# Antibody mutations against a UrcA family protein

An arginine on a loop of the target, a UrcA family protein from Hyphomonadaceae, stood out in the binding site, ringed by acidic and aromatic side chains of the starting antibody Fv. Every structure and outcome here was computed, and none was measured.

Target sequence: MMFRFAALFAATALAAMPAAASTLFTAELQTPVEETTRIAAYDAIWICEADTCEAVLNRRTATVRVCKRVVEELGPINAFGTTSDPLTEDEITECNASLN

Starting design: VH: EVQLVESGGGLVQPGGSLRLSCAASGFTFSSYWMNWVRQAPGKGLEWVGEIEDKANDYTTHYAESVKGRFTISRDDSKNSLYLQMNSLKTEDTAVYYCAREISFFDSSGNLVGGFDPWGQGTTVTVSS VL: DIVMTQTPLSLSVTPGQPASISCKSSQSLLAIIGITFLNWVLQKPGQSPQRLIYEASNRFSGVPDRFSGSGSGTDFTLKISRVEAEDVGVYYCMQVLDPFTFGQGTKLEIK

A model of the two together, with the target as the first chain:
């Protein structure tokens, strides 16, 4: 029952939405959080624990554009995407560049 | 009634090509991600690939076993999903199902995911 | 790829008796956000696959309450409390985390 809070809040905002598939996205923070933290980014609630943040997004493909929107709220990251579709090192650099 | 009907299966030699079609009806096809799943004779289910909706630029994803040989496409104006199979191998012999991907949260916050419905399948045989 | 391993691969059950199917994943399917990315699918003889259980333990609409799922993390179980003739078929666990992977299937037969 740990961490279902993010799914419930996302569900009240997103679960009224029909149809489109959803995929778990992961972001690895450069600066870990000290305690479990909830952050709204890219129309989703991200749950962050230590250096790892997760959210369910209405897409399967990770892109630099999505990453840039997410890091505006999460801060700089070391990794972003899904298990099968992570951004490359160059894409991570491009993503974080928006913060400068 | 929500329906998916596959067609285009047949006998083909190794190295050959075949194009499968999936006709969709009873739902707003353009709003859903679509998938291909196959089942070799006497074997289990194997995911082949997926195509996202227009909002996600029709992006495709493939299982490693078919990457570079198979191409998924869709035509939303015809409510149709396609699988172009090239450089076919005997291990590609299977029944091919199209499936609609669903994803939404139920009233308790549980993620309702997976495939619903599945088509009836079309058989591809790759043999000398 | 996330590997899904089912046991047993075949199961023969007297009608009215319970059945239990185990599924193990090569990595946790429980996300920090509290979602478990595990479904069960049934393929009856001569039919296409059909949905059975979502998020480890939730029955899809129309699924009889004799079906129950449990587990989290890497270990999952599907139970049928009283097997009926219509329950024959092949049961697959399916990870829906990223991308999709099925177990090998468990064939359920009536003896």
């Amino acid at each position: 029952m740990m961490f279902r809070f993010a799914a419930l809040f996302a569900a009240t905002a997103l679960a009224a939405m029909p149809a489109a598939a959803s995929t778990l996205f992961t972001a690895e923070l450069q600066t870990p959080v000290e305690e479990t933290t909830r952050i709204a980014a890219y129309d989703a609630i991200w749950i962050c624990e230590a250096d790892t943040c997760e959210a369910v997004l209405n897409r399967r493909t990770a892109t630099v554009r999505v990453c840039k929107r997410v890091v505006e709220e999460l801060g700089p990251i070391n990794a972003f995407g899904t298990t099968s579709d992570p951004l490359t090192e160059d894409e991570i650099t491009e993503c974080n560049a928006s913060l400068n | 009634e929500v329906q998916l009907v596959e067609s285009g299966g047949g006998l083909v030699q190794p190295g050959g090509s075949l194009r499968l079609s999936c006709a969709a009806s009873g739902f707003t096809f353009s709003s859903y991600w679509m998938n291909w799943v196959r089942q070799a004779p006497g074997k289990g289910l194997e995911w082949v690939g997926e195509i996202e909706d227009k909002a996600n630029d029709y992006t495709t994803h493939y299982a490693e076993s078919v990457k570079g040989r198979f191409t998924i496409s869709r035509d939303d104006s015809k409510n149709s999903l396609y699988l172009q199979m090239n450089s076919l191998k005997t291990e590609d012999t299977a029944v091919y199902y199209c499936a609609r991907e669903i994803s939404f949260f139920d009233s308790s916050g549980n993620l309702v995911g997976g495939f619903d419905p599945w088509g009836q399948g079309t058989t591809v045989t790759v043999s000398s | 790829d996330i590997v899904m391993t089912q046991t047993p691969l075949s199961l023969s059950v007297t009608p009215g008796q319970p059945a239990s199917i185990s599924c193990k994943s090569s990595q946790s399917l429980l996300a920090i956000i509290g979602i478990t990315f595990l479904n069960w699918v049934l393929q009856k003889p001569g039919q296409s696959p059909q949905r059975l259980i979502y998020e480890a333990s939730n029955r899809f609409s129309g699924v009889p309450d004799r079906f129950s799922g449990s587990g989290s993390g890497t270990d999952f179980t599907l139970k049928i409390s009283r097997v009926e003739a219509e329950d024959v078929g092949v049961y697959y666990c399916m990870q829906v985390l990223d991308p999709f992977t099925f177990g090998q299937g468990t064939k359920l037969e009536i003896k």

Numbering is sequential along each chain, and antibody residues are marked VH or VL. The arginine, target Arg60, formed salt bridges with VH Glu50 and Glu101 and lay against VH Trp33 and His61. CDR-H3 ran beside target Ala21 and Ser22, while CDR-L1 covered a strand surface that included target Leu24, Ile47 and Glu54.

## VH N110K and VL P99F

Following these mutations, the antibody was predicted to bind more strongly than the starting design. In CDR-L3, VL Pro99 had only grazed target Arg60 and Ser84, whereas phenylalanine packed against Arg60, whose flat, charged end suits an aromatic neighbour. VH position 110 in CDR-H3 had no lasting contact in either form, and VH Glu52, Thr59 and His61 lost interactions with target Thr61. Both mutations were carried forward, their separate contributions unknown.

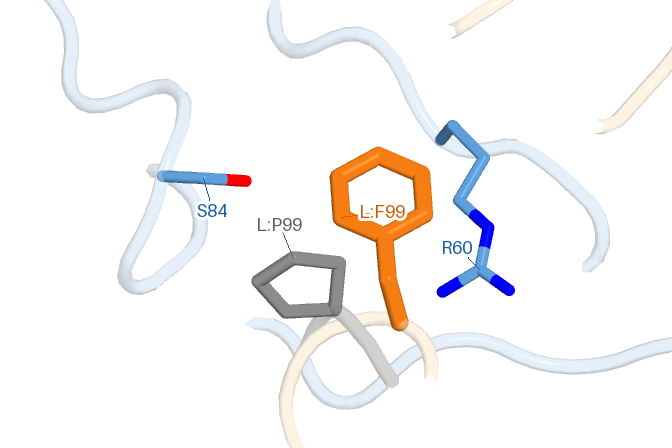
VL P99F beside target Arg60 and Ser84, with the old side chain gray, the new one orange and target residues blue. Each close-up shows one of several predicted models, with close polar atoms joined by dashes; the text goes by what most predictions agree on, which may be fewer bonds.

## VH S103G and F104K

Upon these CDR-H3 mutations, the complex was predicted to form about as readily as with the best design so far. Glycine gave up the packing and side-chain hydrogen bonds of VH Ser103, but its backbone bonded to target Ala20 and Ser22. VH Lys104 rested against target Ala19, which phenylalanine had hardly reached. Losses and gains may have cancelled, and the variant was set aside.

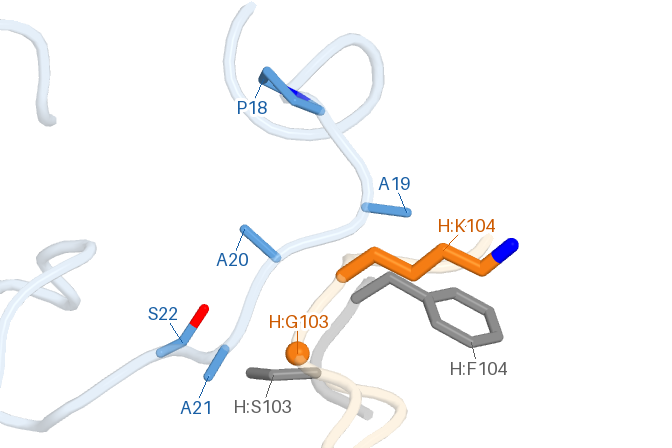
VH S103G and F104K along target Pro18 to Ser22.

## VH S103G, F104K and G113K

The antibody was altered by the same pair plus G113K, and its predicted grip tightened relative to the best design so far. VH Gly113 had made no stable contact, but lysine hydrogen-bonded to the backbone of target Ser22, despite bringing a positive charge near target Arg60. VH Gly103 and Lys104 only brushed the target. Since the pair alone had been neutral, the gain pointed to G113K in this setting, perhaps because its hydrogen bond outweighed the repulsion. All three mutations were kept.

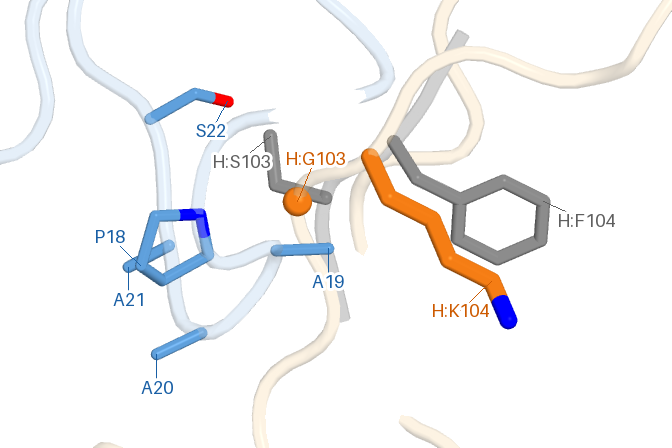
VH S103G and F104K in the triple variant, with target Pro18 to Ser22.

## VH K110N

Modelled in complex with the target, the K110N variant seemed no different as a binder from the best design so far. The restored asparagine hydrogen-bonded to target Arg4, where lysine had lacked a regular partner, and VH Tyr32 settled against target Ala19. These added contacts brought no evident benefit, so VH Lys110 stayed.

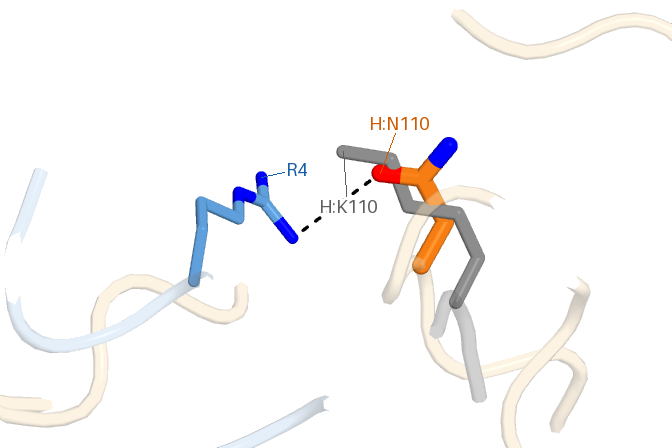
VH K110N with target Arg4.

## VH K113P and VL A31S

Against the target, this form was predicted to perform far worse than the best design so far. Proline could not supply the hydrogen bond from VH Lys113 to target Ser22, although VH Leu111 gained contacts there. Serine at VL position 31 still lay against target Leu24, but nearby VL Ile33 lost its backbone hydrogen bond to target Glu54. Either loop could have accounted for the drop, and neither mutation was kept.

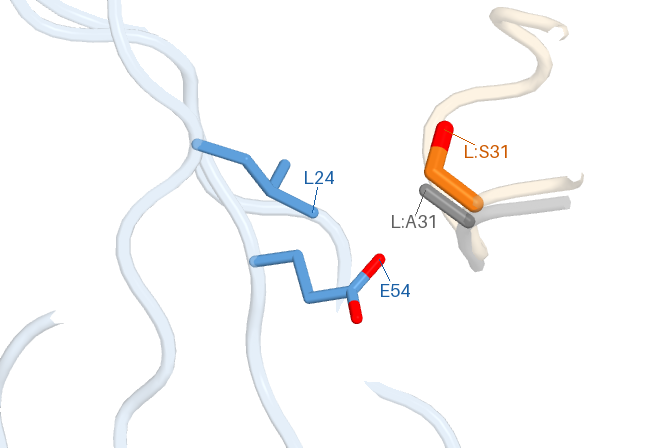
VL A31S with target Leu24 and Glu54.

## VH S31D and F105Y

Following S31D and F105Y, predicted binding was stronger than for the best design so far. VH Phe105 in CDR-H3 had no persistent contact at this stage, whereas tyrosine packed against target Leu14. In CDR-H1, VH Asp31 skimmed target Ala20 just as serine had. The new packing offered the more visible explanation, though an effect of the added negative charge could not be excluded. Both mutations went forward.

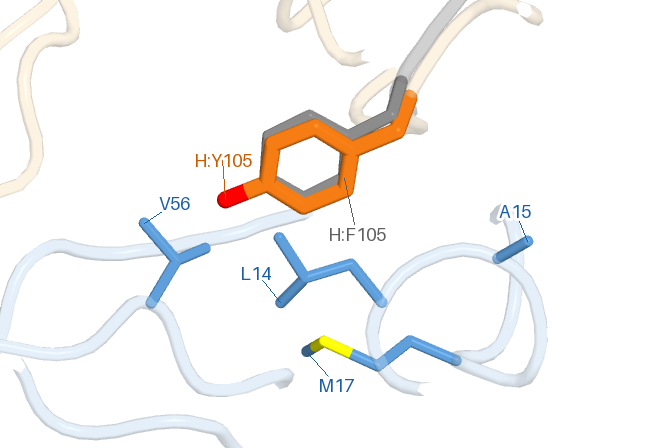
VH F105Y with target Leu14, Ala15, Met17 and Val56.

## VH D31G, Y32M and L111S

With these mutations, the complex was expected to form less readily than with the best design so far. VH Gly31 and Ser111 lost their predecessors' faint contacts with target Ala20 and Ser22, respectively. VH Met32 packed against target Pro18, whereas tyrosine had grazed target Ala19 and Ala20. Such small contact changes did not clearly explain the decline, though smaller side chains may have left the loops less well supported. The variant was dropped.

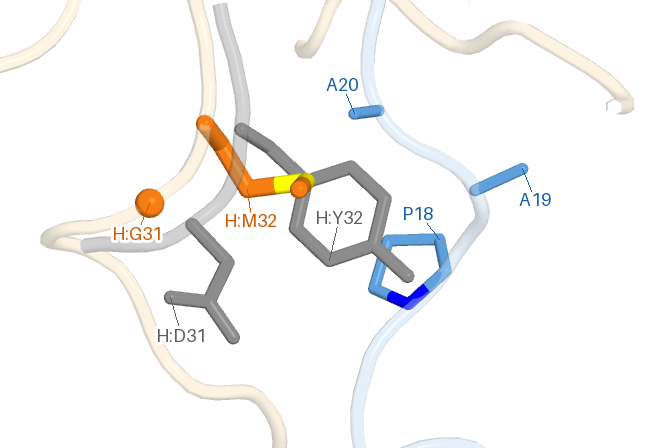
VH Y32M and D31G with target Pro18, Ala19 and Ala20.

## VH Y32H and I102V

The best design so far was altered by Y32H and I102V, and its predicted grip stayed much as it was. Histidine, like tyrosine, sat at the fringe of target Ala20. Valine in CDR-H3 kept isoleucine's light touch on target Ala20 and Ala21. These peripheral positions apparently tolerated a smaller ring and a shorter branched side chain, but neither mutation was adopted.

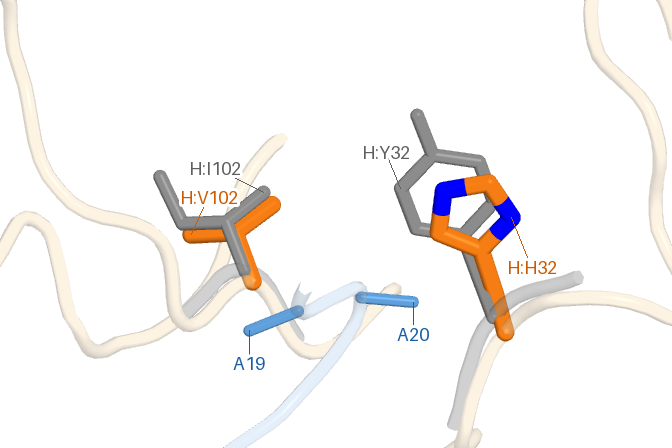
VH I102V and Y32H with target Ala19 and Ala20.

## VH D53Y with VL I32V and I33N

This variant, modelled with the target, appeared to be a weaker binder than the best design so far. VL Val32 held on to target Thr52 and Glu54 but no longer reached Ile47 or Glu49. VL Asn33 kept only target Ile47, losing the packing against Leu24 and Glu54 and the backbone hydrogen bond to Glu54. In CDR-H2, VH Tyr53 gained packing against target Pro18 and Ala20, while VH Asn56 stopped packing against target Arg59. Thinner hydrophobic cover over the strands was a plausible cause, and none of the mutations was retained.

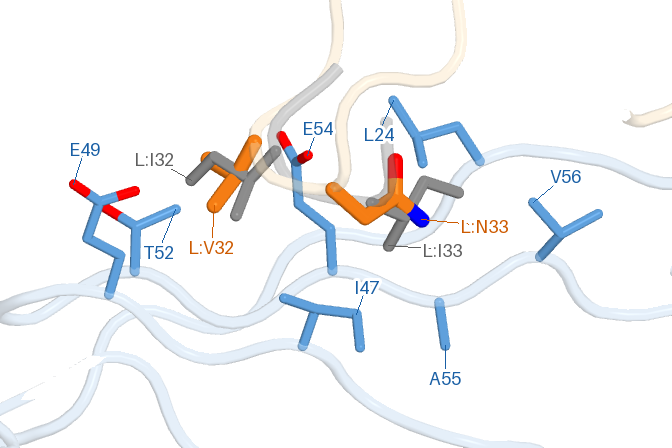
VL I32V and I33N with target Leu24, Ile47, Glu49, Thr52 and Glu54.

## VH K113G and VL F99P

This double reversion performed worse in the predictions than the best design so far. Glycine removed the hydrogen bond to the backbone of target Ser22, and proline removed the aromatic packing against target Arg60. VH Glu52 regained its hydrogen bond to target Thr61, apparently without making up the difference. The result agreed with the earlier evidence for VH Lys113, and both it and VL Phe99 remained.

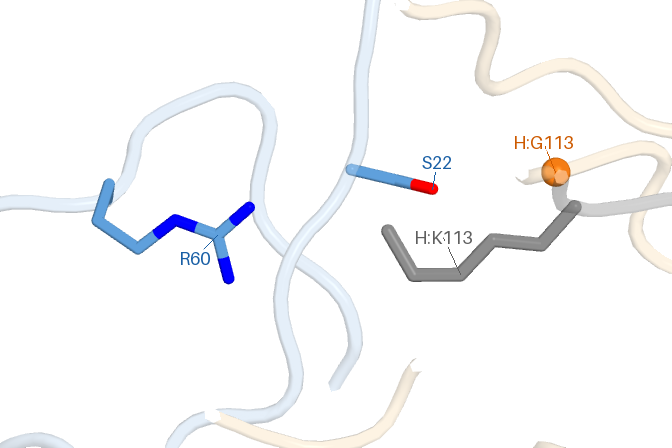
VH K113G with target Ser22 and Arg60.

## VL A31I and F99W

Following A31I and F99W, the antibody was predicted to bind far more weakly than the best design so far. VL Ile31 kept alanine's contact with target Leu24 and added Glu54, while VL Trp99 took over the packing against target Arg60. However, VL Ile33 no longer packed against target Leu24, nor VH His61 against target Arg60. The larger side chains may have crowded out established neighbours, and both were rejected.

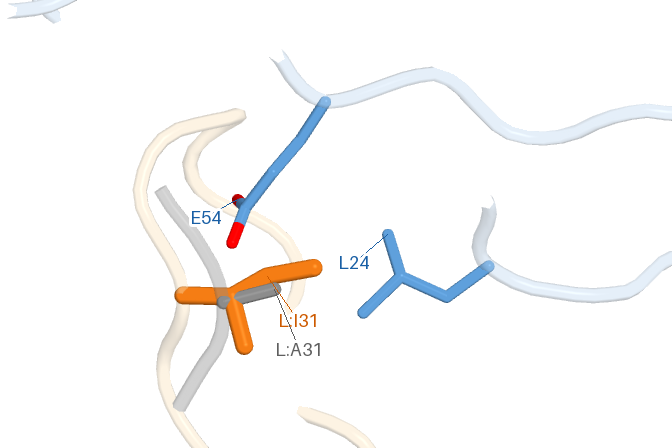
VL A31I with target Leu24 and Glu54.

## VH D31V and G103I

Upon D31V and G103I, the complex was predicted to form far less readily than with the best design so far. VH Val31 remained at the edge of target Ala20. VH Ile103 pressed against target Ala19, Ala21 and Ser22, which glycine had only brushed, but VH Glu50 lost its packing against target Arg60. A bulky, branched residue beside the target loop may have disturbed the fit around the arginine. The pair was discarded.

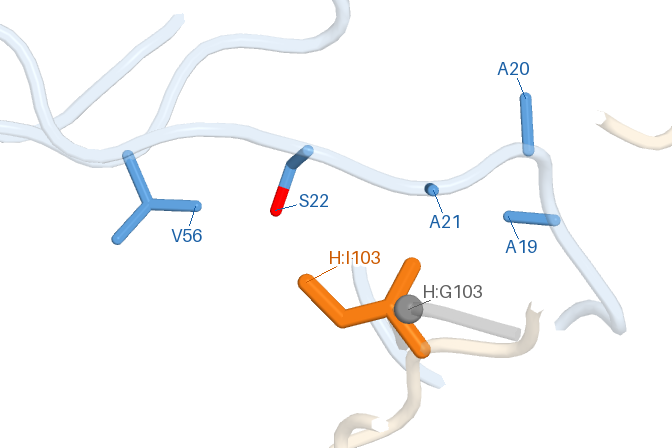
VH G103I with target Ala19 to Ser22 and Val56.

## VH D31E with VL L97I and F99P

The best design so far was altered at these three positions, leaving its computed grip about the same. VH Glu31 stayed marginal to target Ala20, VL Ile97 drew back from target Leu24, and VL Pro99 lay against target Ser84 instead of Arg60. In possible compensation, VH Trp33 gained contact with target Ser22, as did VH Glu52 and Thr59 with target Thr61. VL Phe99 thus seemed dispensable in this combination, but the variant was not carried forward.

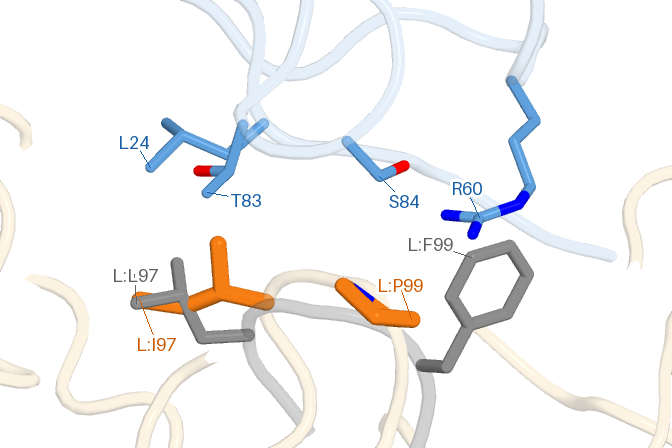
VL L97I and F99P with target Leu24, Arg60, Thr83 and Ser84.

## VH V112P

Modelled in complex, the V112P variant seemed a stronger binder than the best design so far. Neither valine nor proline made sustained contact with the target. Nearby, however, the backbone of VH Gly103 gained a hydrogen bond to target Ser22, VH Trp33 packed against that serine, and VH Lys104 packed against target Ala20. Proline restricts backbone rotation and may have held CDR-H3 in a better-fitting shape. The mutation was kept.

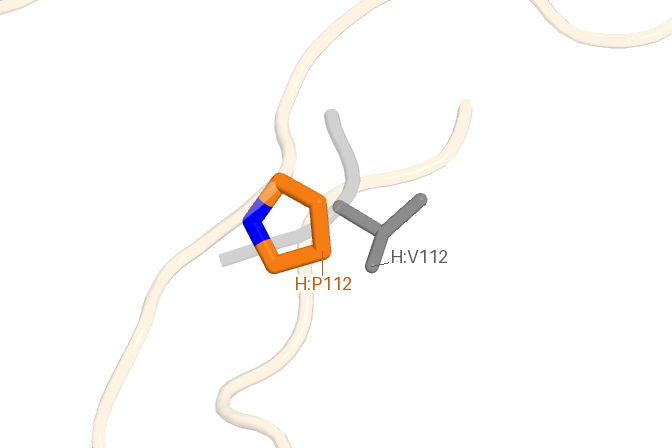
VH V112P, with no target residue close enough to be drawn.

## VH G103S and S108N with VL F100P

Against the target, this form was predicted to fare worse than the best design so far. VH Ser103 contacted target Ala21 and Ser22 but lacked glycine's backbone pairing with Ala20. VH Asn108 and VL Pro100 lost slight contacts with target Ala7 and Arg60, respectively. VH Tyr32 and Trp33 shed packing, and VH Glu52 lost its hydrogen bond to the target Arg60 backbone, although VL Asp98 gained one to target Ser84. Serine and glycine had scarcely differed in an earlier combination, so the fault could not be pinned on G103S. No mutation was kept.

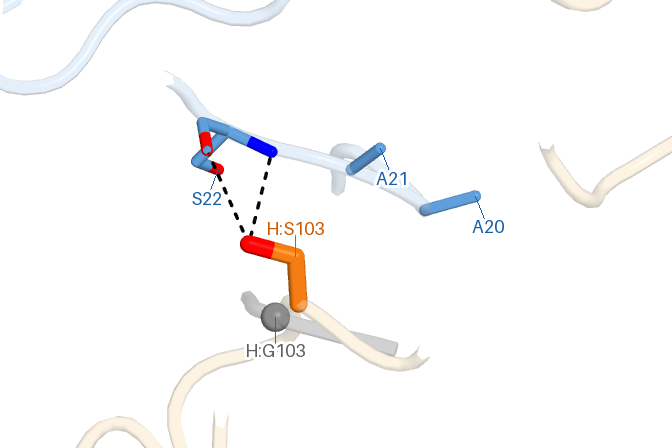
VH G103S with target Ala20, Ala21 and Ser22.

## VH K104F and VL F100R

Following these mutations, predicted binding was far weaker than for the best design so far. VH Phe104 lost lysine's packing against target Ala20, and VL Arg100 placed a positive charge near target Arg60, which phenylalanine had lightly touched. The antibody shifted, gaining some contacts but losing those of VH Tyr32 and Gly103 with target Ala20. Repulsion may have contributed, since VL Arg100, unlike VH Lys113, made no offsetting hydrogen bond to the target. The variant was dropped.

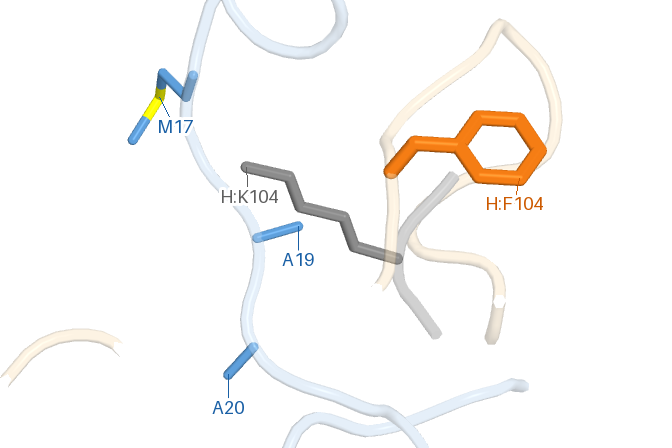
VH K104F with target Met17, Ala19 and Ala20.

## VH E52Y and D106E

With E52Y and D106E, the complex was expected to form far less readily than with the best design so far. In CDR-H2, tyrosine traded glutamate's hydrogen bond to the target Arg60 backbone for bonds to the side chains of target Arg60 and Asp85. The antibody moved, with VH Trp33 losing its packing against target Ser22 and Asn58, and VH Glu50 against Arg60. VH position 106 had no stable contact either way, making the bulky tyrosine the likelier cause. Neither mutation was retained.

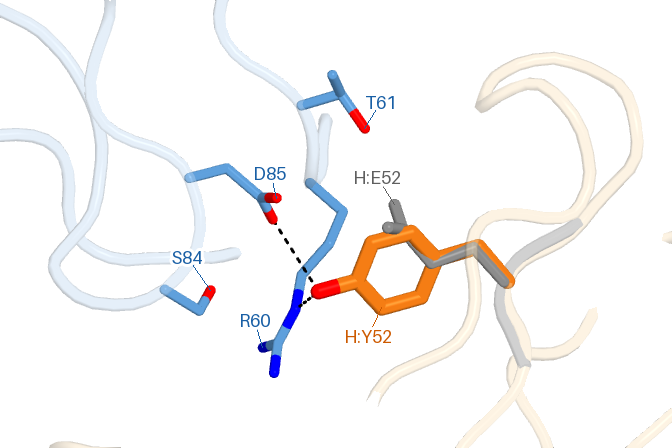
VH E52Y, with the old antibody laid onto the new pose, beside target Arg60, Thr61, Ser84 and Asp85.

## The final design

The best design overall was the V112P variant, carrying VH S31D, S103G, F104K, F105Y, N110K, V112P and G113K with VL P99F. It was predicted to bind far better than the starting design, and its interface was modelled with confidence.

Final design: VH: EVQLVESGGGLVQPGGSLRLSCAASGFTFSDYWMNWVRQAPGKGLEWVGEIEDKANDYTTHYAESVKGRFTISRDDSKNSLYLQMNSLKTEDTAVYYCAREIGKYDSSGKLPKGFDPWGQGTTVTVSS VL: DIVMTQTPLSLSVTPGQPASISCKSSQSLLAIIGITFLNWVLQKPGQSPQRLIYEASNRFSGVPDRFSGSGSGTDFTLKISRVEAEDVGVYYCMQVLDFFTFGQGTKLEIK

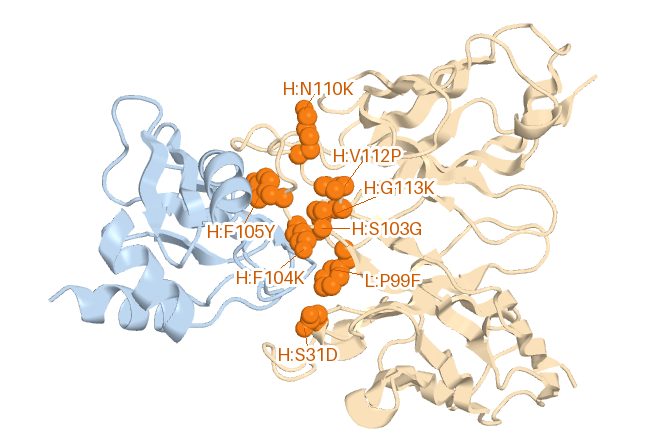
The whole final complex, with the target pale blue, the antibody pale orange and side chains that differ from the start as orange spheres.

## What the predictions favored

Around target Arg60, the predictions favored an acidic and aromatic pocket: VH Glu50 and Glu101 for salt bridges, VH Glu52 for a hydrogen bond to the backbone, and VH Trp33 and His61 for packing. VL Phe99 joined them but appeared replaceable.

Along target Ala20 to Ser22, they favored a close-fitting CDR-H3, with a small residue at VH position 103, VH Lys113 to reach the target backbone, and VH Pro112, probably to shape the loop. VH Tyr105 and Leu111 ended up against target Val56. Over target Leu24, Ile47 and Glu54, the preferred arrangement was a small VL Ala31 beside hydrophobic VL Ile32 and Ile33, with VL Phe37 and Leu97 also covering Leu24.

The changes to avoid all came from combined mutations, so each remained an inference: bulk at VH positions 52 and 103, loss of VH Lys113, enlargement of VL Ala31 and Phe99, shorter or polar residues in the CDR-L1 patch, and arginine at VL position 100. The predictions generally disfavored new contacts that came at the expense of the fit around target Arg60 or the strand surface.